# Minibinder mutations against a Dyella antitoxin domain protein

The target is an antitoxin Xre/MbcA/ParS toxin-binding domain-containing protein from Dyella.

Target sequence: MMAEKSCFEKILVDIRRVDAMRDTLLSEAFSALEIMQSNLASMLLLNVGDRHLAERWMSTHRRAFGGRTAYEMLVDGELDVVWEKVSSEGREFDSIELGS

Starting binder: SLEEEARELLRVFKEFARDNSGVDLGEFLEIFLRILEAFVREGMPPELKLELVRAVRDVMPRDEAVFEEIERLVERGDYEEALRRVREFVRERR

Here is the predicted structure of the unmutated complex.
């Protein structure tokens, strides 16, 4: 117990802990989405191409959602709006060749 | 060195701030405040304090005016007033 971490290192460790807990919660939430809204979850995974990014996508506060997350939109009954946004992400991704 | 630790903390915090998915705003702002307090207390270079404030401003566009004020205070070296303003802002958002 002789070498205590600096105040900066203590804060850094706390950020890492908060990050890790968030990752777990986001993964659990996405697993629930895969059961409850399987078509939406599948479309998002296809369009984003990475599960970790899809998990974060659903919990990102978005201007298109008036500052709400996609999960908050679903709780509010706005599945069609979320679906439209997820579908447009795929089109933007697939249209990379437009700039060639 | 302590400055090297501060730079690493700032780098990690900037990545944390840019990823707003699932972030509790109150918790985020408390972390911001803890870092700024530590940078002032430990006498970190002015540019680190400015970079920290700018990183938060960049992810809080609806509060840009508040962070511009805080940024100006840090630029002038008025750190105690900058901290008072941040504490006030954090309290308002609880």

All structures and binding outcomes here are computed predictions, not measurements.

## The helices and loops facing the target

It would seem that trial 1, mutating binder leucine 9 to isoleucine, phenylalanine 13 to tyrosine, phenylalanine 39 to isoleucine and glutamate 42 to isoleucine, leaves predicted affinity far lower. Originally, Leu9 and Phe13 in binder helix 1 cover target Phe8, Ile11, Leu12 and Ile15, while the helix 2 pair flanks target Phe8. The variant has no reliable pose, but reshaping this hydrophobic cluster may spoil its fit.

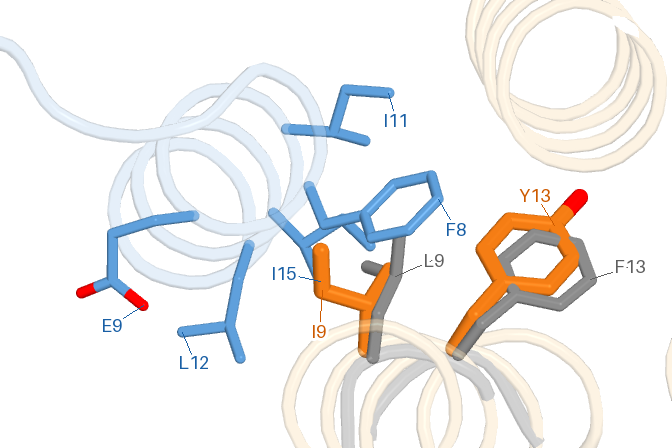
Leucine 9 to isoleucine and phenylalanine 13 to tyrosine, overlaid on the parent's pose near target Phe8, Leu12 and Ile15, with old side chains gray, new ones orange and target residues blue. Throughout, dashed lines are the polar contacts of just the one model drawn; the discussion ignores those that don't recur across predictions.

For trial 2, aspartate 19 to glycine, isoleucine 35 to threonine, proline 46 to arginine and proline 61 to isoleucine, the affinity prediction points up. Binder Gly19, ending helix 1, gives up salt bridges to target Arg22 and Arg56 but keeps a backbone hydrogen bond to Arg22. Binder Thr35 only grazes target Ile11, and Arg46 makes no lasting contact. Unlike the proline, the binder's loop residue Ile61 lies against target His61, Arg62 and Arg63, which may outweigh the losses. This becomes the parent sequence.

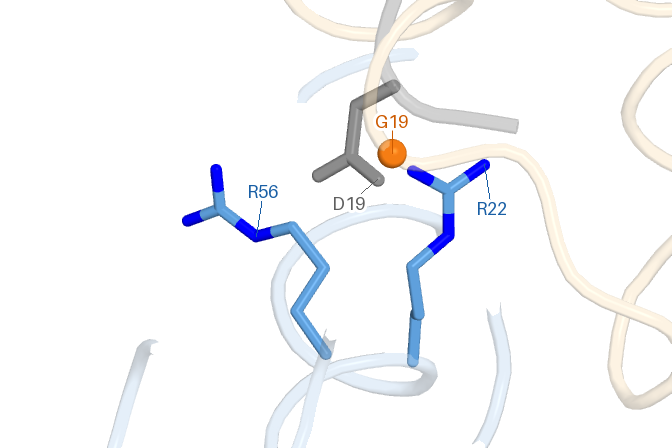
Aspartate 19 to glycine, beside target Arg22 and Arg56.

Once trial 3 introduces phenylalanine 16 to valine, valine 23 to alanine, phenylalanine 39 to tryptophan and glutamate 64 to aspartate, the modelled interaction weakens sharply. In helix 1, binder Val16 keeps target Ile15 and Asp19 but loses Val18 and Arg22. In the following loop, Ala23 lets go of target Leu25 and Leu26. The smaller side chains probably leave hydrophobic surface uncovered.

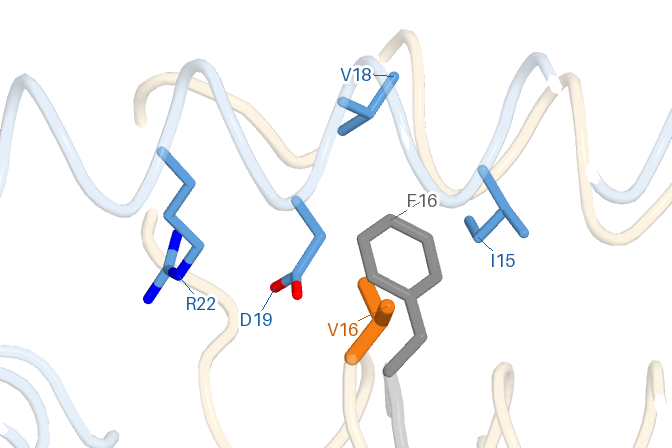
Phenylalanine 16 to valine, among target Ile15, Val18, Asp19 and Arg22.

## The surface around target Ile15 and Val18

Against the parent sequence, trial 4, with leucine 2 to isoleucine, glutamate 8 to glutamine, isoleucine 31 to glutamate and glutamate 64 to isoleucine, ranks far lower for predicted binding. No dependable pose emerges. Binder Ile31, in helix 2, normally rests on target Ile15 and Val18, where burying a carboxylate would likely be costly.

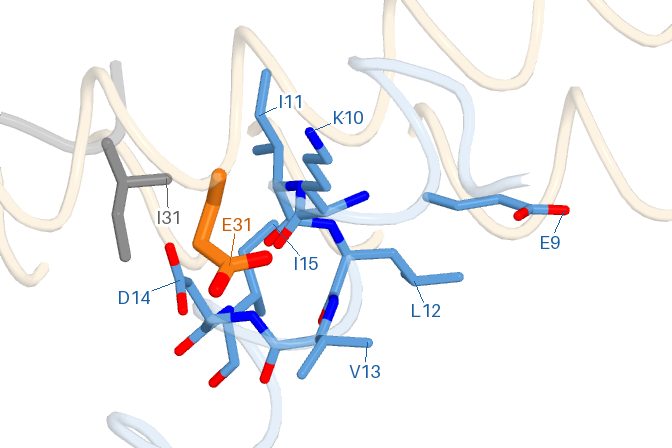
Isoleucine 31 to glutamate, overlaid on the parent's pose near target Ile11, Asp14 and Ile15.

According to the prediction, trial 5, with alanine 6 to leucine, aspartate 24 to glutamine, isoleucine 31 to tyrosine and isoleucine 61 to aspartate, binds far worse than the parent sequence. The pose is again uncertain. Tyrosine may crowd the space that binder Ile31 fills, while Gln24 cannot keep the salt bridge to target Arg22.

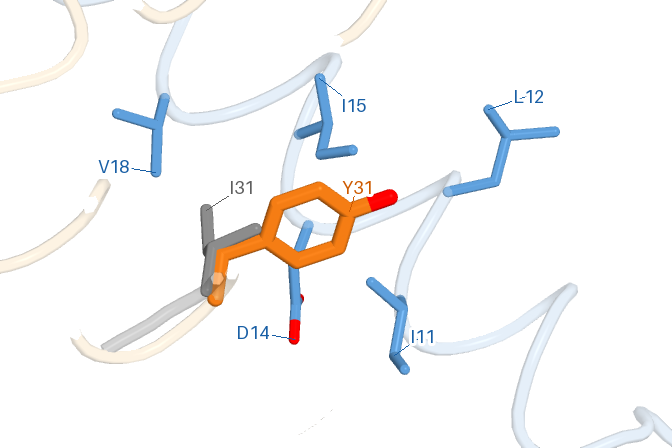
Isoleucine 31 to tyrosine, overlaid on the parent's pose near target Ile15 and Val18.

The thing to know about trial 6, glutamate 5 to serine, glutamate 15 to leucine, phenylalanine 16 to glutamate and glutamate 64 to glutamine, is that it greatly weakens the predicted interaction. The variant cannot be placed reliably. Binder Glu16 would replace a ring with a charge beside target Ile15, Val18 and the similarly charged Asp19, a plausible mismatch.

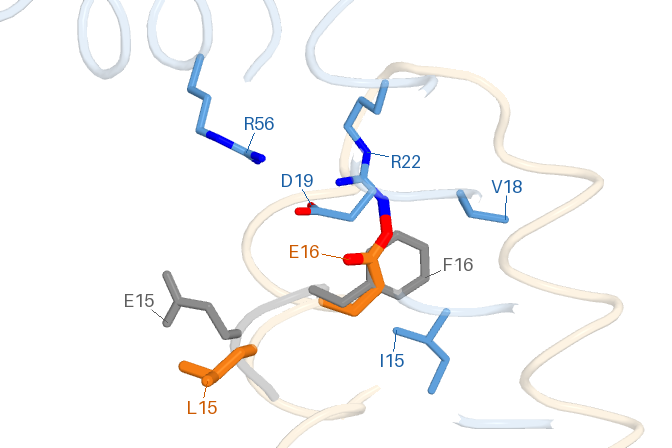
Phenylalanine 16 to glutamate and glutamate 15 to leucine, near target Ile15, Val18, Asp19 and Arg56.

## The binder's loops and neighboring helices

Trial 7, with leucine 2 to isoleucine, glutamate 8 to aspartate, valine 23 to isoleucine and arginine 62 to tyrosine, would seem to leave predicted affinity lower. Binder Tyr62 lies along target Gly66 and Gly67 but cannot keep the arginine's salt bridge to target Glu72. That loss may matter more than escaping the like charge of target Arg68.

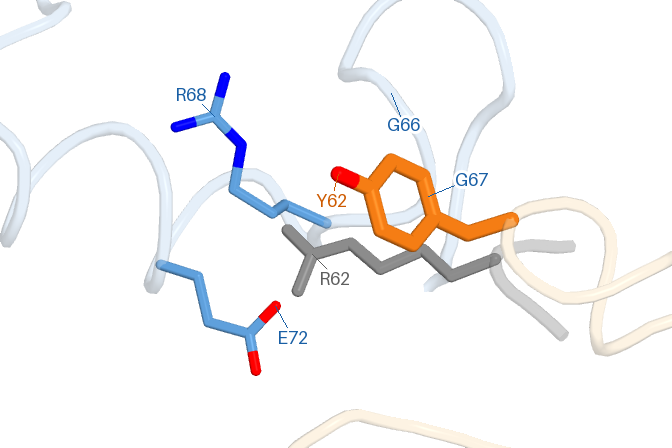
Arginine 62 to tyrosine, near target Gly66, Gly67, Arg68 and Glu72.

For trial 8, glutamate 8 to methionine, glycine 22 to tyrosine, phenylalanine 39 to alanine and arginine 41 to methionine, the affinity prediction points down. Binder Ala39 only brushes target Phe8, giving up contact between aromatic rings. Binder Tyr22 adds little, and the backbone hydrogen bonds from positions 16 and 19 to target Arg22 disappear, perhaps because the loop shifts without its glycine.

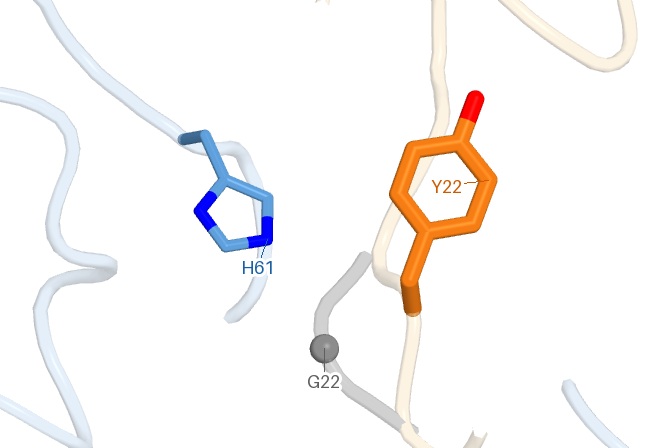
Glycine 22 to tyrosine, beside target His61.

With trial 9's leucine 9 to phenylalanine, glutamate 27 to asparagine, isoleucine 31 to valine and arginine 62 to leucine, the modelled interaction weakens. Binder Phe9 now reaches target Ile15, but Phe13 loses it, suggesting that the rings compete for space. Binder Val31 falls short of target Val18, and Leu62 forfeits the salt bridge to target Glu72.

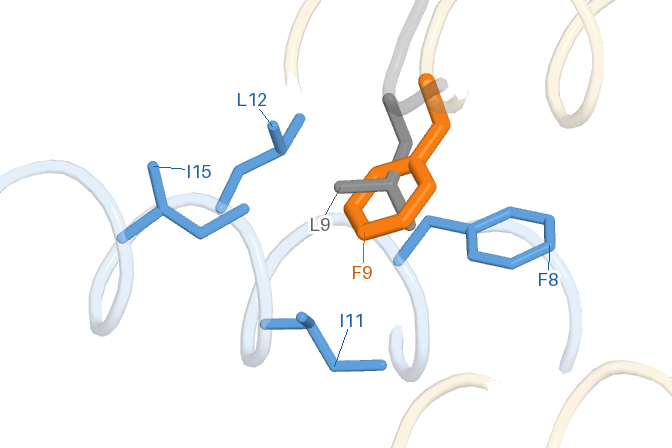
Leucine 9 to phenylalanine, among target Phe8, Ile11, Leu12 and Ile15.

Compared with the parent sequence, trial 10, with alanine 6 to glycine, asparagine 20 to tyrosine, aspartate 24 to isoleucine and arginine 34 to lysine, ranks higher for predicted binding. Binder Tyr20 settles against target His61, which the asparagine only skimmed, and Gly22 gains a backbone hydrogen bond there. Binder Ile24 drops a salt bridge but stays against target Val18 and Arg22, whose nonpolar carbons probably suit it. Binder Lys34 preserves the salt bridge to target Asp14, while Gly6 only grazes target Phe8. All four mutations carry forward into the new parent sequence.

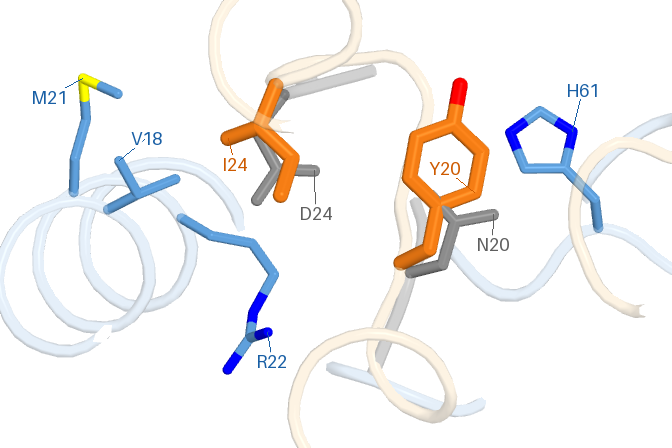
Aspartate 24 to isoleucine and asparagine 20 to tyrosine, near target Val18, Met21, Arg22 and His61.

## Around target Arg22 and His61

Trial 11, with tyrosine 20 to lysine, isoleucine 24 to tyrosine, threonine 35 to valine and isoleucine 61 to tryptophan, is predicted to bind far worse than the parent sequence. Binder Trp61 leaves target His61, Arg62 and Arg63 to sit against Gly67 and Arg68, while binder Tyr24 trades target Val18 for Met21. Both rings may be too bulky to sit where the isoleucines do.

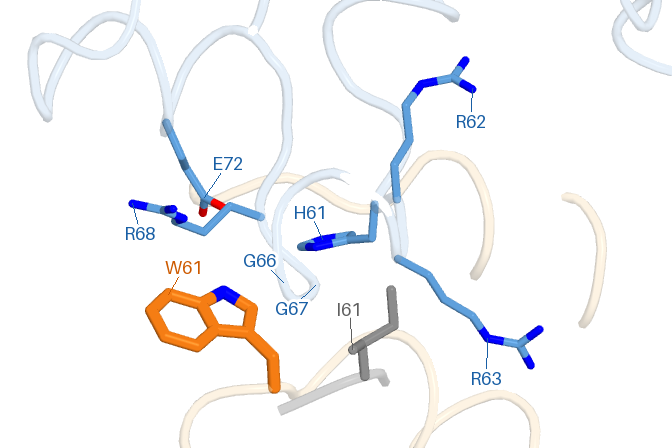
Isoleucine 61 to tryptophan, near target His61, Arg62, Arg63, Gly67 and Arg68.

What matters about trial 12, arginine 18 to lysine, isoleucine 24 to leucine, isoleucine 31 to methionine and arginine 41 to methionine, is that it weakens the predicted interaction. Binder Met31 keeps the isoleucine's partners, but Leu24 slides off target Val18 toward Met21 and Leu25. Shape may count here, though the contacts offer no clear explanation.

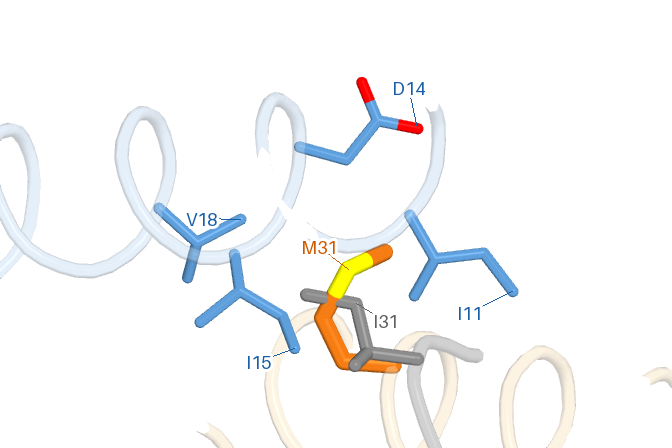
Isoleucine 31 to methionine, beside target Ile11, Asp14, Ile15 and Val18.

It would seem that trial 13, leucine 2 to isoleucine, glycine 6 to phenylalanine, valine 23 to methionine and isoleucine 24 to tryptophan, lowers predicted affinity. Binder Trp24 extends to target Leu26, but Met23 only skims target Leu25. Neither Ile2 nor Phe6 in binder helix 1 holds target Phe8, so the added bulk apparently buys little.

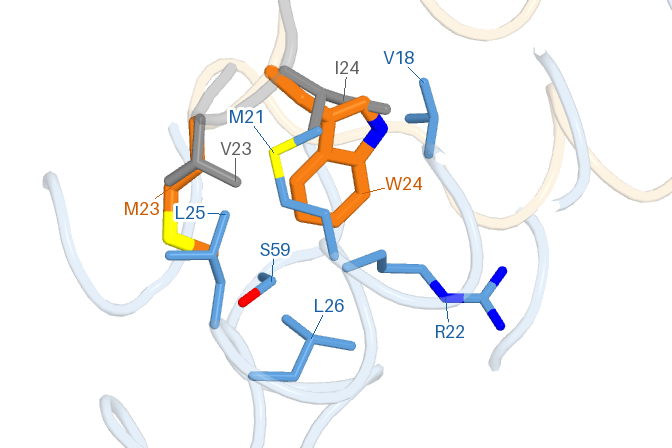
Isoleucine 24 to tryptophan and valine 23 to methionine, near target Val18, Arg22, Leu25 and Leu26.

For trial 14, phenylalanine 16 to valine, glycine 19 to histidine, arginine 62 to histidine and glutamate 64 to proline, the affinity prediction points steeply down. Binder Val16 again misses target Val18, and His19 swaps the backbone hydrogen bond to target Arg22 for a bond to Thr60. Binder His62 and Pro64 lose the salt bridges to target Glu72 and Arg63, respectively, probably compounding the damage.

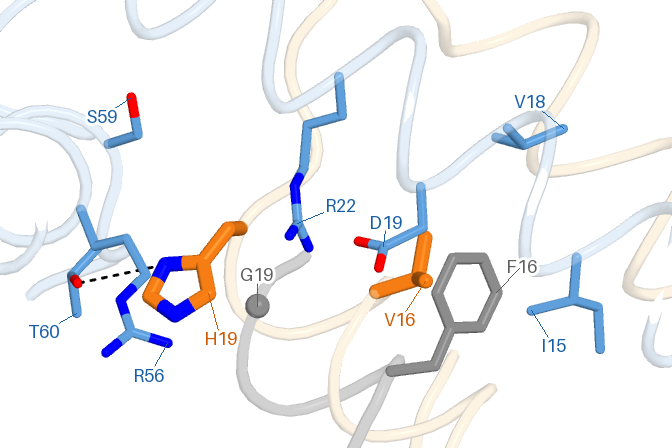
Phenylalanine 16 to valine and glycine 19 to histidine, near target Val18, Arg22, Arg56 and Thr60.

## The target helix and the loop beyond it

Once trial 15 introduces leucine 9 to arginine, phenylalanine 13 to leucine, glutamate 15 to tyrosine and glutamate 27 to alanine, the modelled interaction weakens greatly. There is no trustworthy pose, but binder Arg9 would push a charge among target Phe8, Ile11 and Leu12, a likely penalty.

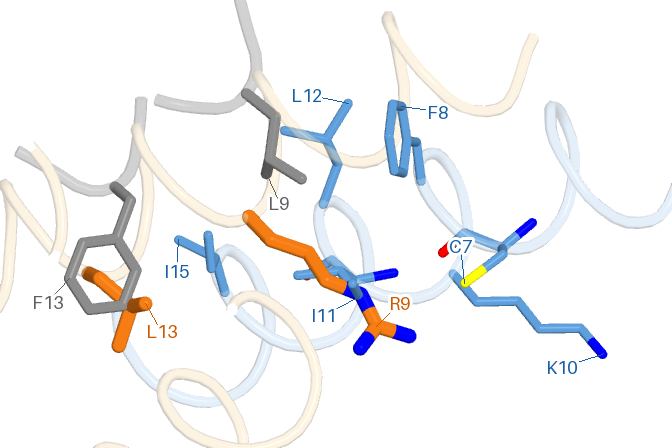
Leucine 9 to arginine and phenylalanine 13 to leucine, overlaid on the parent's pose near target Phe8, Ile11, Leu12 and Ile15.

Next to the parent sequence, trial 16, with tyrosine 20 to asparagine, lysine 34 to arginine, arginine 57 to lysine and isoleucine 61 to proline, ranks far lower for predicted binding. Binder Asn20 leaves target His61 for Asp19 and Arg22. Binder Pro61 loses hold of the target loop, and Glu64's salt bridge to target Arg63 goes too. These reversions suggest that Tyr20 and Ile61 help anchor the binder, though neither is tested alone.

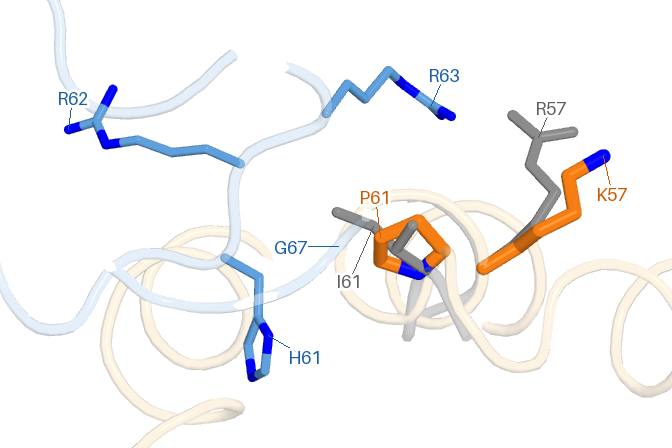
Isoleucine 61 to proline and arginine 57 to lysine, near target His61, Arg62, Arg63 and Gly67.

By the prediction, trial 17, with glutamate 15 to glutamine, arginine 18 to tyrosine, isoleucine 24 to valine and alanine 38 to phenylalanine, binds worse than the parent sequence. Binder Val24 keeps target Val18 and Arg22. In helix 2, Phe38 adds target Cys7 and Ile11, but binder Leu2 and Phe39 lose target Phe8, as though the new ring displaces them.

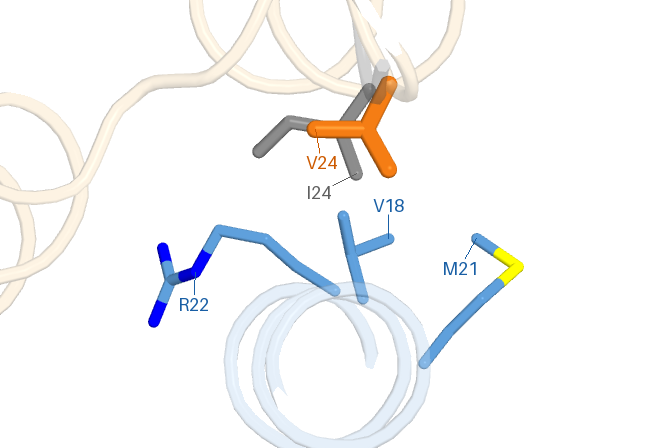
Isoleucine 24 to valine, beside target Val18, Met21 and Arg22.

## What this target wants

The best design comes from trial 10, includes the trial 2 mutations, and is predicted to bind far better than the starting binder.

Final binder: SLEEEGRELLRVFKEFARGYSGVILGEFLEIFLKTLEAFVREGMPRELKLELVRAVRDVMIRDEAVFEEIERLVERGDYEEALRRVREFVRERR

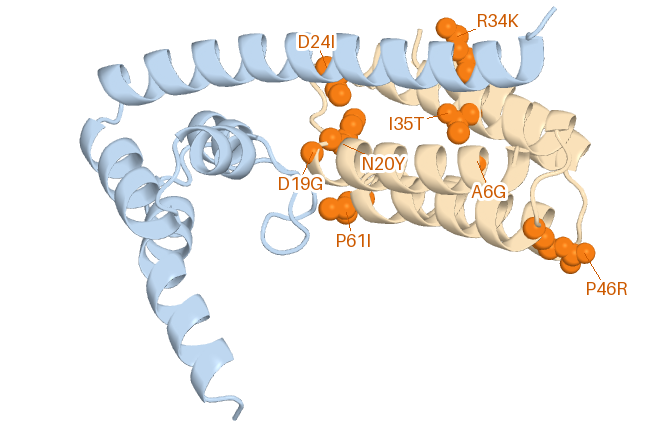
The final complex, with the target pale blue, the binder pale orange and side chains that differ from the start as orange spheres.

Every trial combines mutations, so individual preferences are inferences. The predictions favor a close-fitting hydrophobic face over target Phe8, Ile11, Leu12, Ile15 and Val18: binder Leu2, Leu9, Val12, Phe13, Phe16, Ile31 and Phe39, with a small residue at 38. In the binder's loops, they favor an aromatic at 20 against target His61, compact branched side chains at 23 and 24, and isoleucine at 61 against the target loop. Glycines at binder 19 and 22 provide backbone hydrogen bonds.

Charge appears best kept at the edges, where binder Lys34, Arg62 and Glu64 pair with target Asp14, Glu72 and Arg63. The predictions argue against charges at binder 9, 16 or 31, shrinking Phe16 or Phe39, and large rings at 24, 31, 38 or 61.